Designing a minibinder against aryl-sulfate sulfotransferase

The target is aryl-sulfate sulfotransferase from Phyllobacteriaceae.

Target sequence: MNGPAGPAPQSGSPQSGSIVRKRSISIRGHATSFSLEDAFFEIVEAIARQRGISLAALVAEIDDNRDKRANLSSALRLHALEWVKSGGRIEE

Starting binder sequence: SLSELLDKFVEAASRFIEAVRSGKISEYFAAEEEEEEENAEAIEIYRELVKAATEYVDAYKNQ

Co-folded model of the target and the binder:
Amino acid sequence: MNGPAGPAPQSGSPQSGSIVRKRSISIRGHATSFSLEDAFFEIVEAIARQRGISLAALVAEIDDNRDKRANLSSALRLHALEWVKSGGRIEE
Amino acid sequence: SLSELLDKFVEAASRFIEAVRSGKISEYFAAEEEEEEENAEAIEIYRELVKAATEYVDAYKNQ
Repeated sequence: MNGPAGPAPQSGSPQSGSIVRKRSISIRGHATSFSLEDAFFEIVEAIARQRGISLAALVAEIDDNRDKRANLSSALRLHALEWVKSGGRIEE
Repeated sequence: SLSELLDKFVEAASRFIEAVRSGKISEYFAAEEEEEEENAEAIEIYRELVKAATEYVDAYKNQ
């Protein structure tokens, strides 16, 4: 069984967590994409893991709650920030 | 220390959230588009946030 991590980069040594990457996931049969810094993506993955849900399920929940004035990437970033402010911790 | 890095991240997150609430940061805030935004203060707040988040996450994963 493969780990829950997303696709690995082709290089063996990450240099920075600030890299912005485009990700695509399917929500209710529609391709949905967002661009997110690696550090925030790691936090979003940790949130989903701690809640026991898939990344797609968490993103769908956030997308459902977001104001149409905020794009999905911004909503994901804010969710991660609010989680950390409220005492959330990365536990791996 | 991880505690110091977390404190810095929470502080930077608070500044960013307040800037969004006050309208200083665009609701279309995306990393690549923000670097071409007119608002230098928004860019600075974003860059501080990313630096603090990166340092915290990297330190935690490398323990």

All structures, and all verdicts on whether binding rises, falls or holds, are computed rather than measured.

Problem 1. How should the V10Q, T54H variant rank against the reference, meaning the best design so far, here the starting binder?

Solution. About level in predicted binding, so neither edit is kept. In the first helix, V10 only grazes target V84 and K85, whereas glutamine hydrogen bonds to the backbone of V84. In the second helix, H54 stays marginal, like the threonine it replaces. The new bond brings the pair no evident gain.

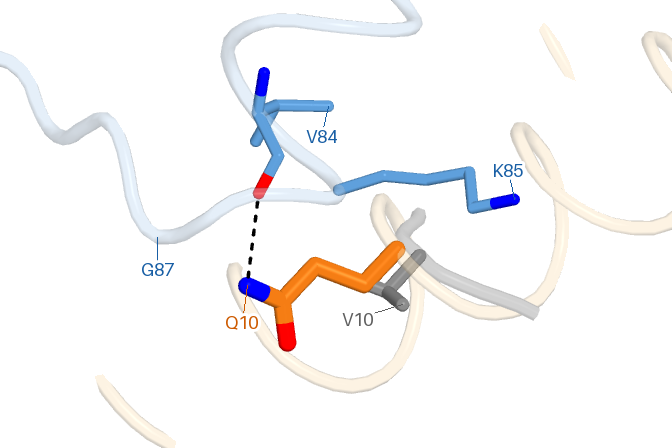
V10Q, with the old side chain in gray, the new one in orange, and target V84, K85 and G87 in blue. Each close-up shows one of several predicted models, with close polar atoms joined by dashes; some don't hold up in repeat predictions, and the text doesn't count them.

Problem 2. Is binding impaired by Y46L?

Solution. Yes, predicted binding is severely impaired, and Y46 stays. This second-helix tyrosine rests against target E37 and hydrogen bonds to it. Leucine has no hydroxyl to offer the carboxylate, a plausible cause, although the variant yields no reliable bound structure to inspect.

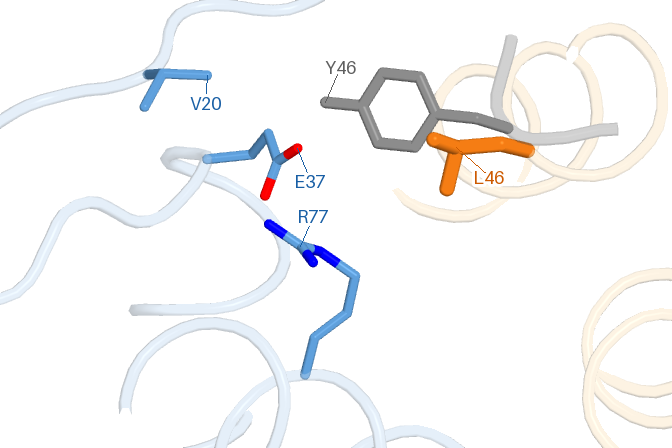
Y46L with target V20, E37 and R77.

Problem 3. For L49A, in which direction, if any, does binding move?

Solution. Upward: predicted binding improves, and A49 enters the reference. In the second helix, L49 presses against target F40 and L81, which alanine hardly reaches. Meanwhile, binder V10, S14 and I17 gain contacts with target V84, K85 and E82, respectively, though binder Y60 loses a hydrogen bond. Removing bulk may let the first helix settle more closely.

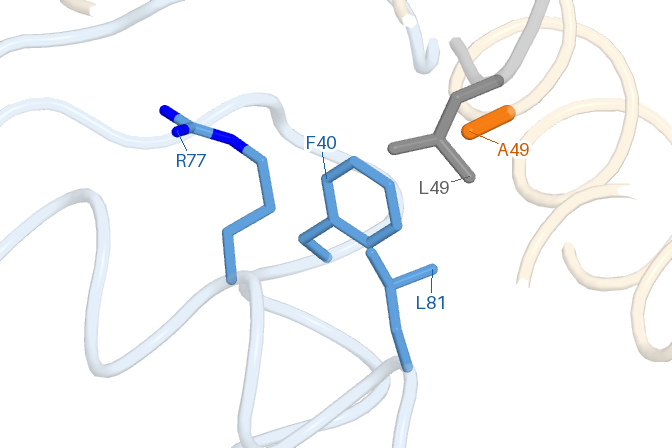
L49A with target F40, R77 and L81.

Problem 4. Where does the Y28N, Y60V variant rank against the reference?

Solution. Above it in predicted binding, so both edits carry forward. In the binder's loop, Y28 lies against target R69 and A70 and hydrogen bonds to the R69 backbone. Asparagine trades that packing for bonds to the backbones of both R69 and N71, suggesting that a compact amide suits this target loop. In the second helix, V60 keeps tyrosine's contact with target I90 but not E91. Neither edit can be credited alone.

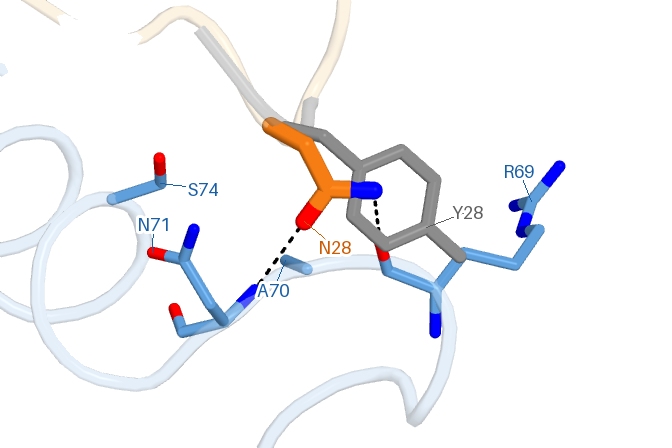
Y28N with target R69, A70, N71 and S74.

Problem 5. Do V50Q, V57I and Q63R together impair binding?

Solution. Yes, modelled binding weakens, and all three are dropped. In the second helix, Q50 exchanges valine's contact with target F40 for a hydrogen bond to E37, while I57 adds target I90 to valine's partners. At the binder's end, R63 turns a faint contact with target E92 into a salt bridge. Binder Y46, however, loses its packing against target E37. Lost packing may outweigh the new polar bonds, which must compete with water.

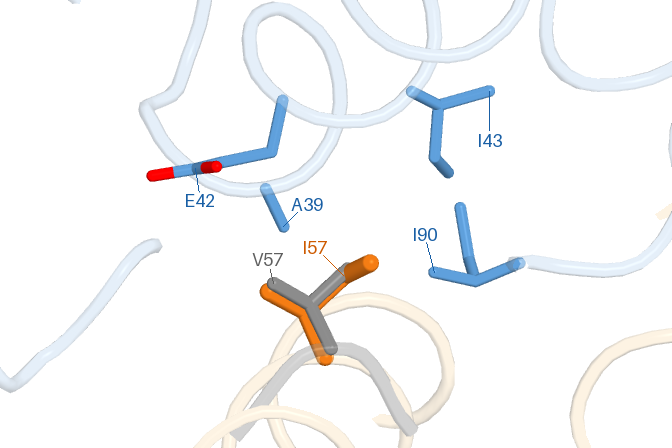
V57I with target A39, E42, I43 and I90.

Problem 6. Which way, if either, does binding shift with N28Y, A31P and A49L?

Solution. Downward: predicted binding deteriorates, and the reference stands. Y28 gives up the bond to target N71, and P31, like alanine, only skims the target. L49 again meets target F40 and L81, while binder V10 and S14 lose their packing. This fits the idea that bulk at 49 holds the first helix away, though the edits are not separated.

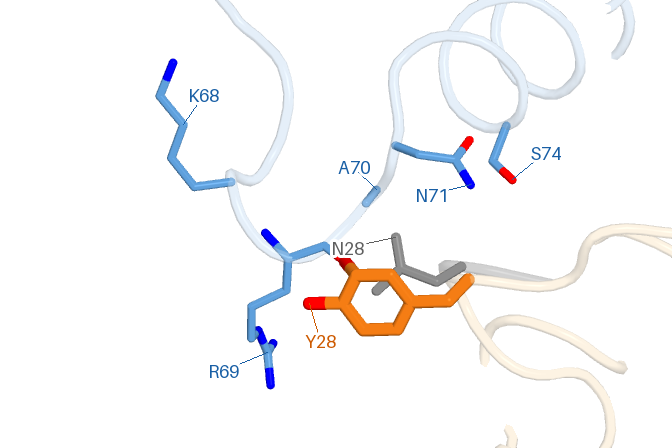
N28Y with target R69, A70, N71 and S74.

Problem 7. How should D58N rank against the reference?

Solution. About level in the prediction, so D58 stays. This second-helix aspartate has no lasting target contact, and asparagine merely brushes target Q15. The charge here appears to matter little.

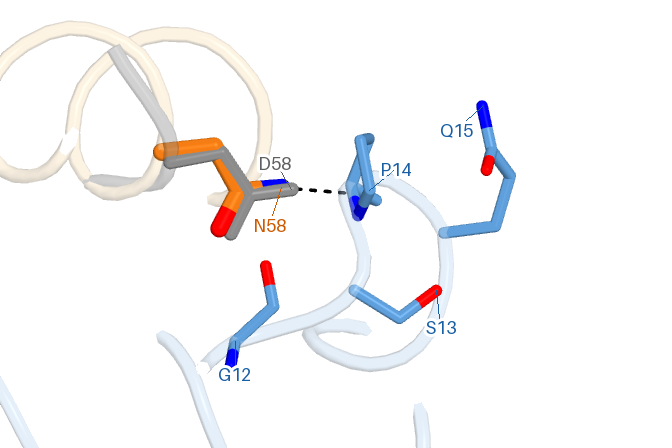
D58N with target G12, S13, P14 and Q15.

Problem 8. Is binding impaired by A13Y, I17M and V60M?

Solution. Yes, the predicted loss is large, and none is kept. In the first helix, A13 sits against target L81; the much larger tyrosine also reaches F40 and R77, and the binder shifts position. M17 loses isoleucine's hold on target L81, E82 and K85, although M60 adds target R89 alongside I90. Crowding at 13 may displace the helix, but that edit is not tested alone.

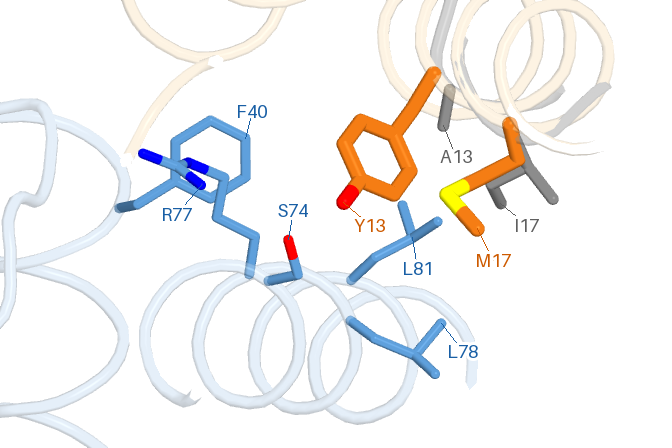
A13Y and I17M, with the old binder laid onto the new pose, beside target F40, R77, L78 and L81.

Problem 9. For L6V, F9N and A49S, what is the direction of any change in binding?

Solution. No clear change is predicted, and the reference stands. V6 keeps leucine's contact with target R89, and S49, small like alanine, stays marginal. In the first helix, F9 touches target F40, I43, L81 and V84, whereas asparagine retains only V84. The contacts do not explain why losing so much hydrophobic packing is tolerated.

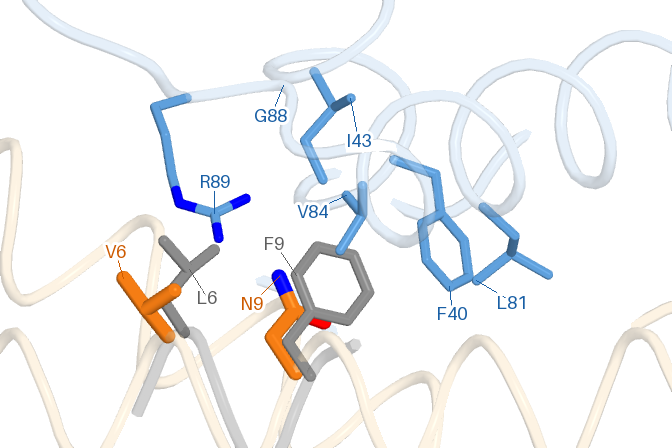
F9N and L6V with target F40, I43, L81, V84 and R89.

Problem 10. Where does the V10R, K24I, E27K variant rank against the reference?

Solution. Above it in computed binding, and all three edits carry forward. V10 simply rests on target V84, whereas the long arginine hydrogen bonds to the backbones of V84, G87 and G88. In the binder's loop, E27 pairs with target R69 but lies near the like-charged D67. Lysine reverses this, forming a salt bridge with D67 while lying near R69. Binder position 24 makes no stable contact either way. The added backbone bonds and the charge reversal could each contribute.

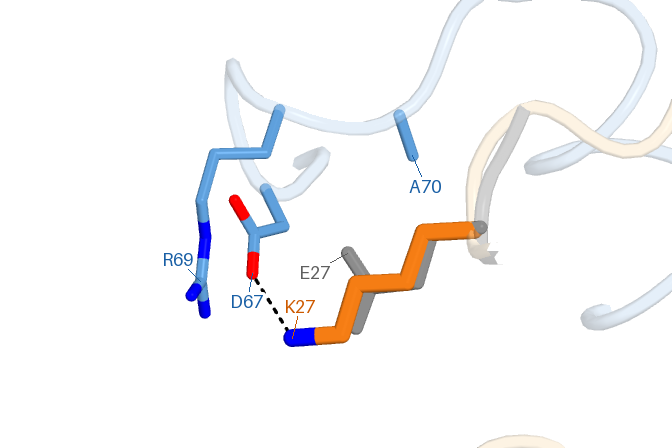
E27K with target D67, R69 and A70.

Problem 11. Does S3E impair binding?

Solution. No, predicted binding is preserved, but without a gain S3 stays. Near the start of the first helix, serine has no regular target partner, while glutamate forms a salt bridge with target R89. At the rim of an interface, such a pair may scarcely repay the cost of shedding water.

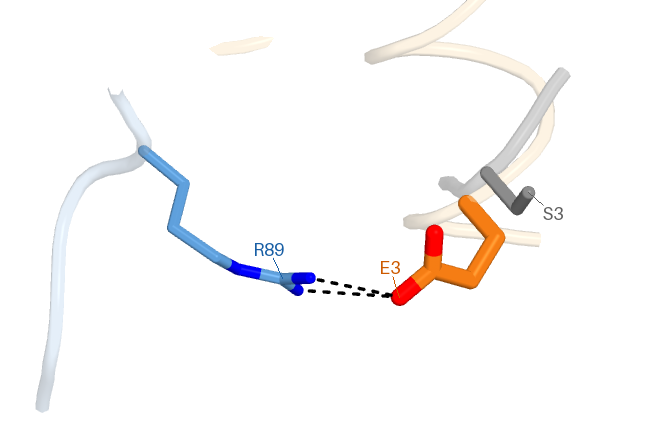
S3E with target R89.

Problem 12. Which way, if either, do A13G, A49F and A53I move binding?

Solution. Downward: predicted binding deteriorates sharply, and the edits are discarded. G13 nearly loses alanine's contact with target L81, and glycine also tends to destabilize helices. F49 presses on target F40 and L81, which alanine only grazes, and I53 reaches beyond target F40 to A39 and I43. Binder F9 loses its contact with F40. The larger side chains may overfill this hydrophobic patch.

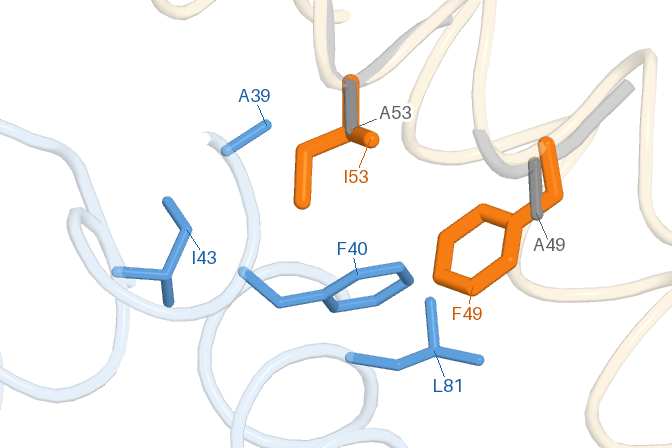
A53I and A49F with target A39, F40, I43 and L81.

Problem 13. How should the D58N, V60W variant rank against the reference?

Solution. About level in modelled binding, so neither edit is adopted. Binder position 58 remains out of contact. Tryptophan keeps valine's contact with target I90 and adds E91, but covering more of the target's tail appears to offer little.

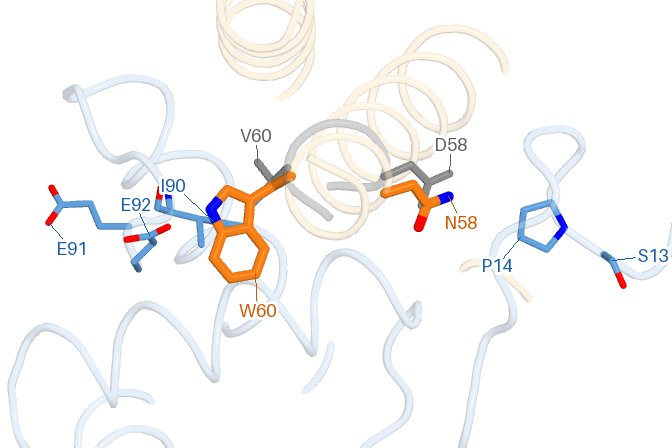
V60W and D58N with target S13, P14, I90, E91 and E92.

Problem 14. Is binding of the present reference impaired by D58N alone?

Solution. No, it is predicted to be preserved, and D58 again stays. Aspartate has no stable partner, and asparagine only skims target Q15 and S16, consistent with a peripheral position.

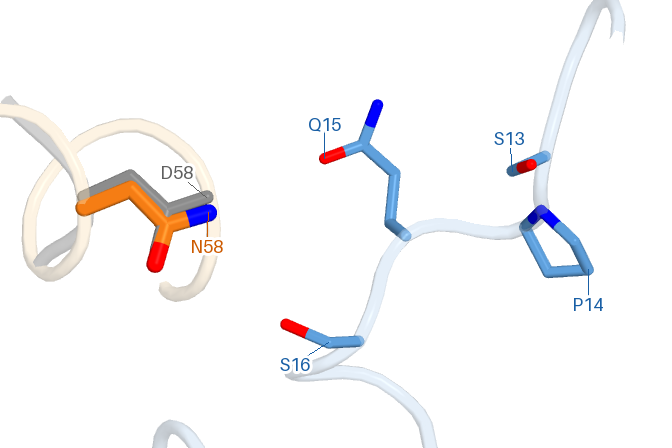
D58N with target S13, P14, Q15 and S16.

Problem 15. For E32D, V50Y and Y56S, in which direction, if any, does binding change?

Solution. Downward: computed binding weakens, and the reference stands. In the binder's loop, E32 lies against target V20 and hydrogen bonds to S35; the shorter aspartate loses the bond and most of the contact. Y50 meets target E37 in place of valine's S18 and F40. In the second helix, S56 gives up tyrosine's packing and backbone hydrogen bond with target I90. Any of these losses could contribute.

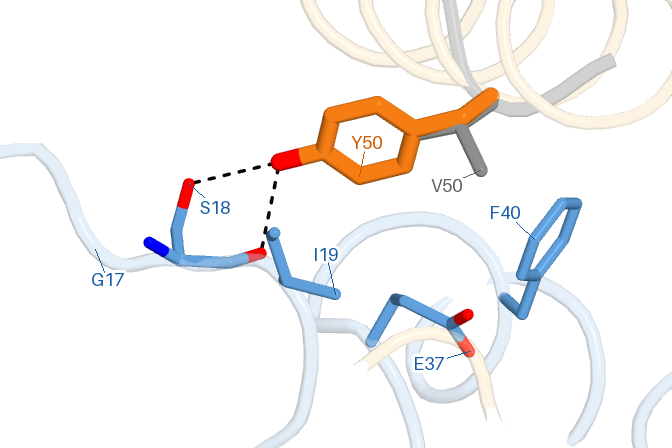
V50Y with target G17, S18, E37 and F40.

Problem 16. Where does the R10T, N28I, T54F variant rank against the reference?

Solution. Below it in predicted binding, so none is kept. Threonine lacks arginine's reach and loses its bonds to the target backbone. Isoleucine's side chain cannot replace asparagine's bonds to target R69 and N71, and binder K27 loses its salt bridge with target D67. F54 spreads from target G17 onto Q15 and S16, apparently without compensating.

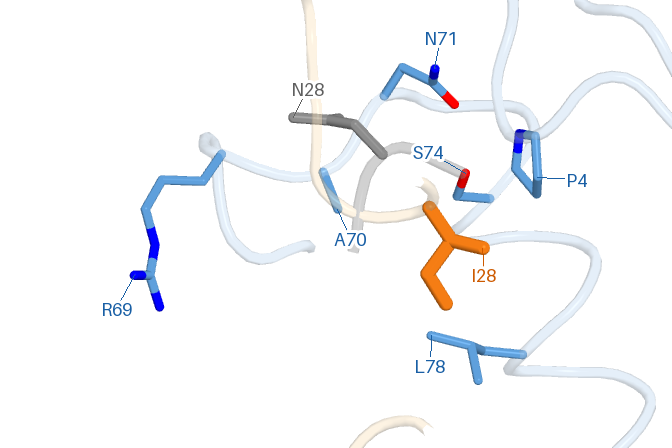
N28I with target R69, A70, N71 and S74.

Problem 17. Is binding impaired by R10S, F16L and D58P?

Solution. Yes, predicted binding falls steeply, and the edits are rejected. S10 loses arginine's bonds to target V84, G87 and G88. In the first helix, F16 spans target R77, L78 and L81, while leucine reaches only L81. P58 makes no stable contact, like aspartate, but proline may disturb the second helix. The loss cannot be assigned to one edit.

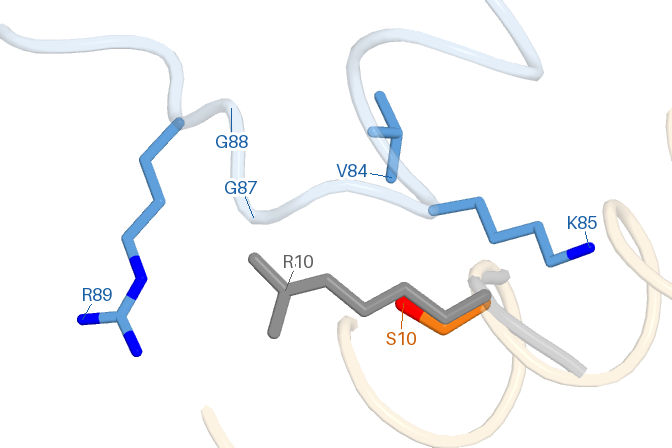
R10S with target V84, K85, G87, G88 and R89.

The best design comes from trial 10 and carries V10R, K24I, E27K, Y28N, L49A and Y60V. It is predicted to bind far better than the start, with a confidently modelled interface.

Final binder sequence: SLSELLDKFREAASRFIEAVRSGIISKNFAAEEEEEEENAEAIEIYREAVKAATEYVDAVKNQ

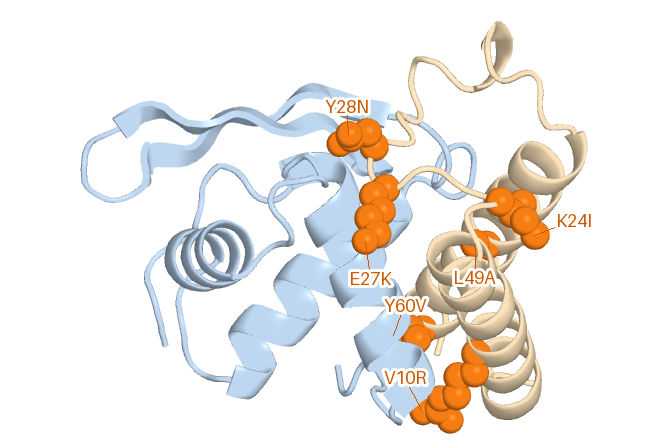
The final complex, with the target in pale blue, the binder in pale orange, and side chains that differ from the start as orange spheres.

The predictions favor a binder that covers the hydrophobic face formed by target F40, I43, L78, L81 and V84 without overfilling it. Binder F9, F16, I17, V50 and V57 supply the nonpolar packing, although F9 is replaceable in one combination. Between them, alanine is favored at 13, 49 and 53, with the cleanest evidence at 49.

Around that core, the predictions favor well-placed hydrogen bonds, most clearly from binder Y46 to target E37. Combined edits also support a long donor, R10, for the target backbone at V84, G87 and G88; a compact amide, N28, beside K27 for the target loop from D67 to N71; E32 for target S35; and Y56 for target I90. Valine suffices at binder position 60, and extra contacts at the rim bring little predicted benefit. The predictions argue against removing the tyrosine at 46 and, more tentatively, against bulk at 13, 49 or 53, smaller side chains at 10, 16 or 56, and new glycine or proline within the helices.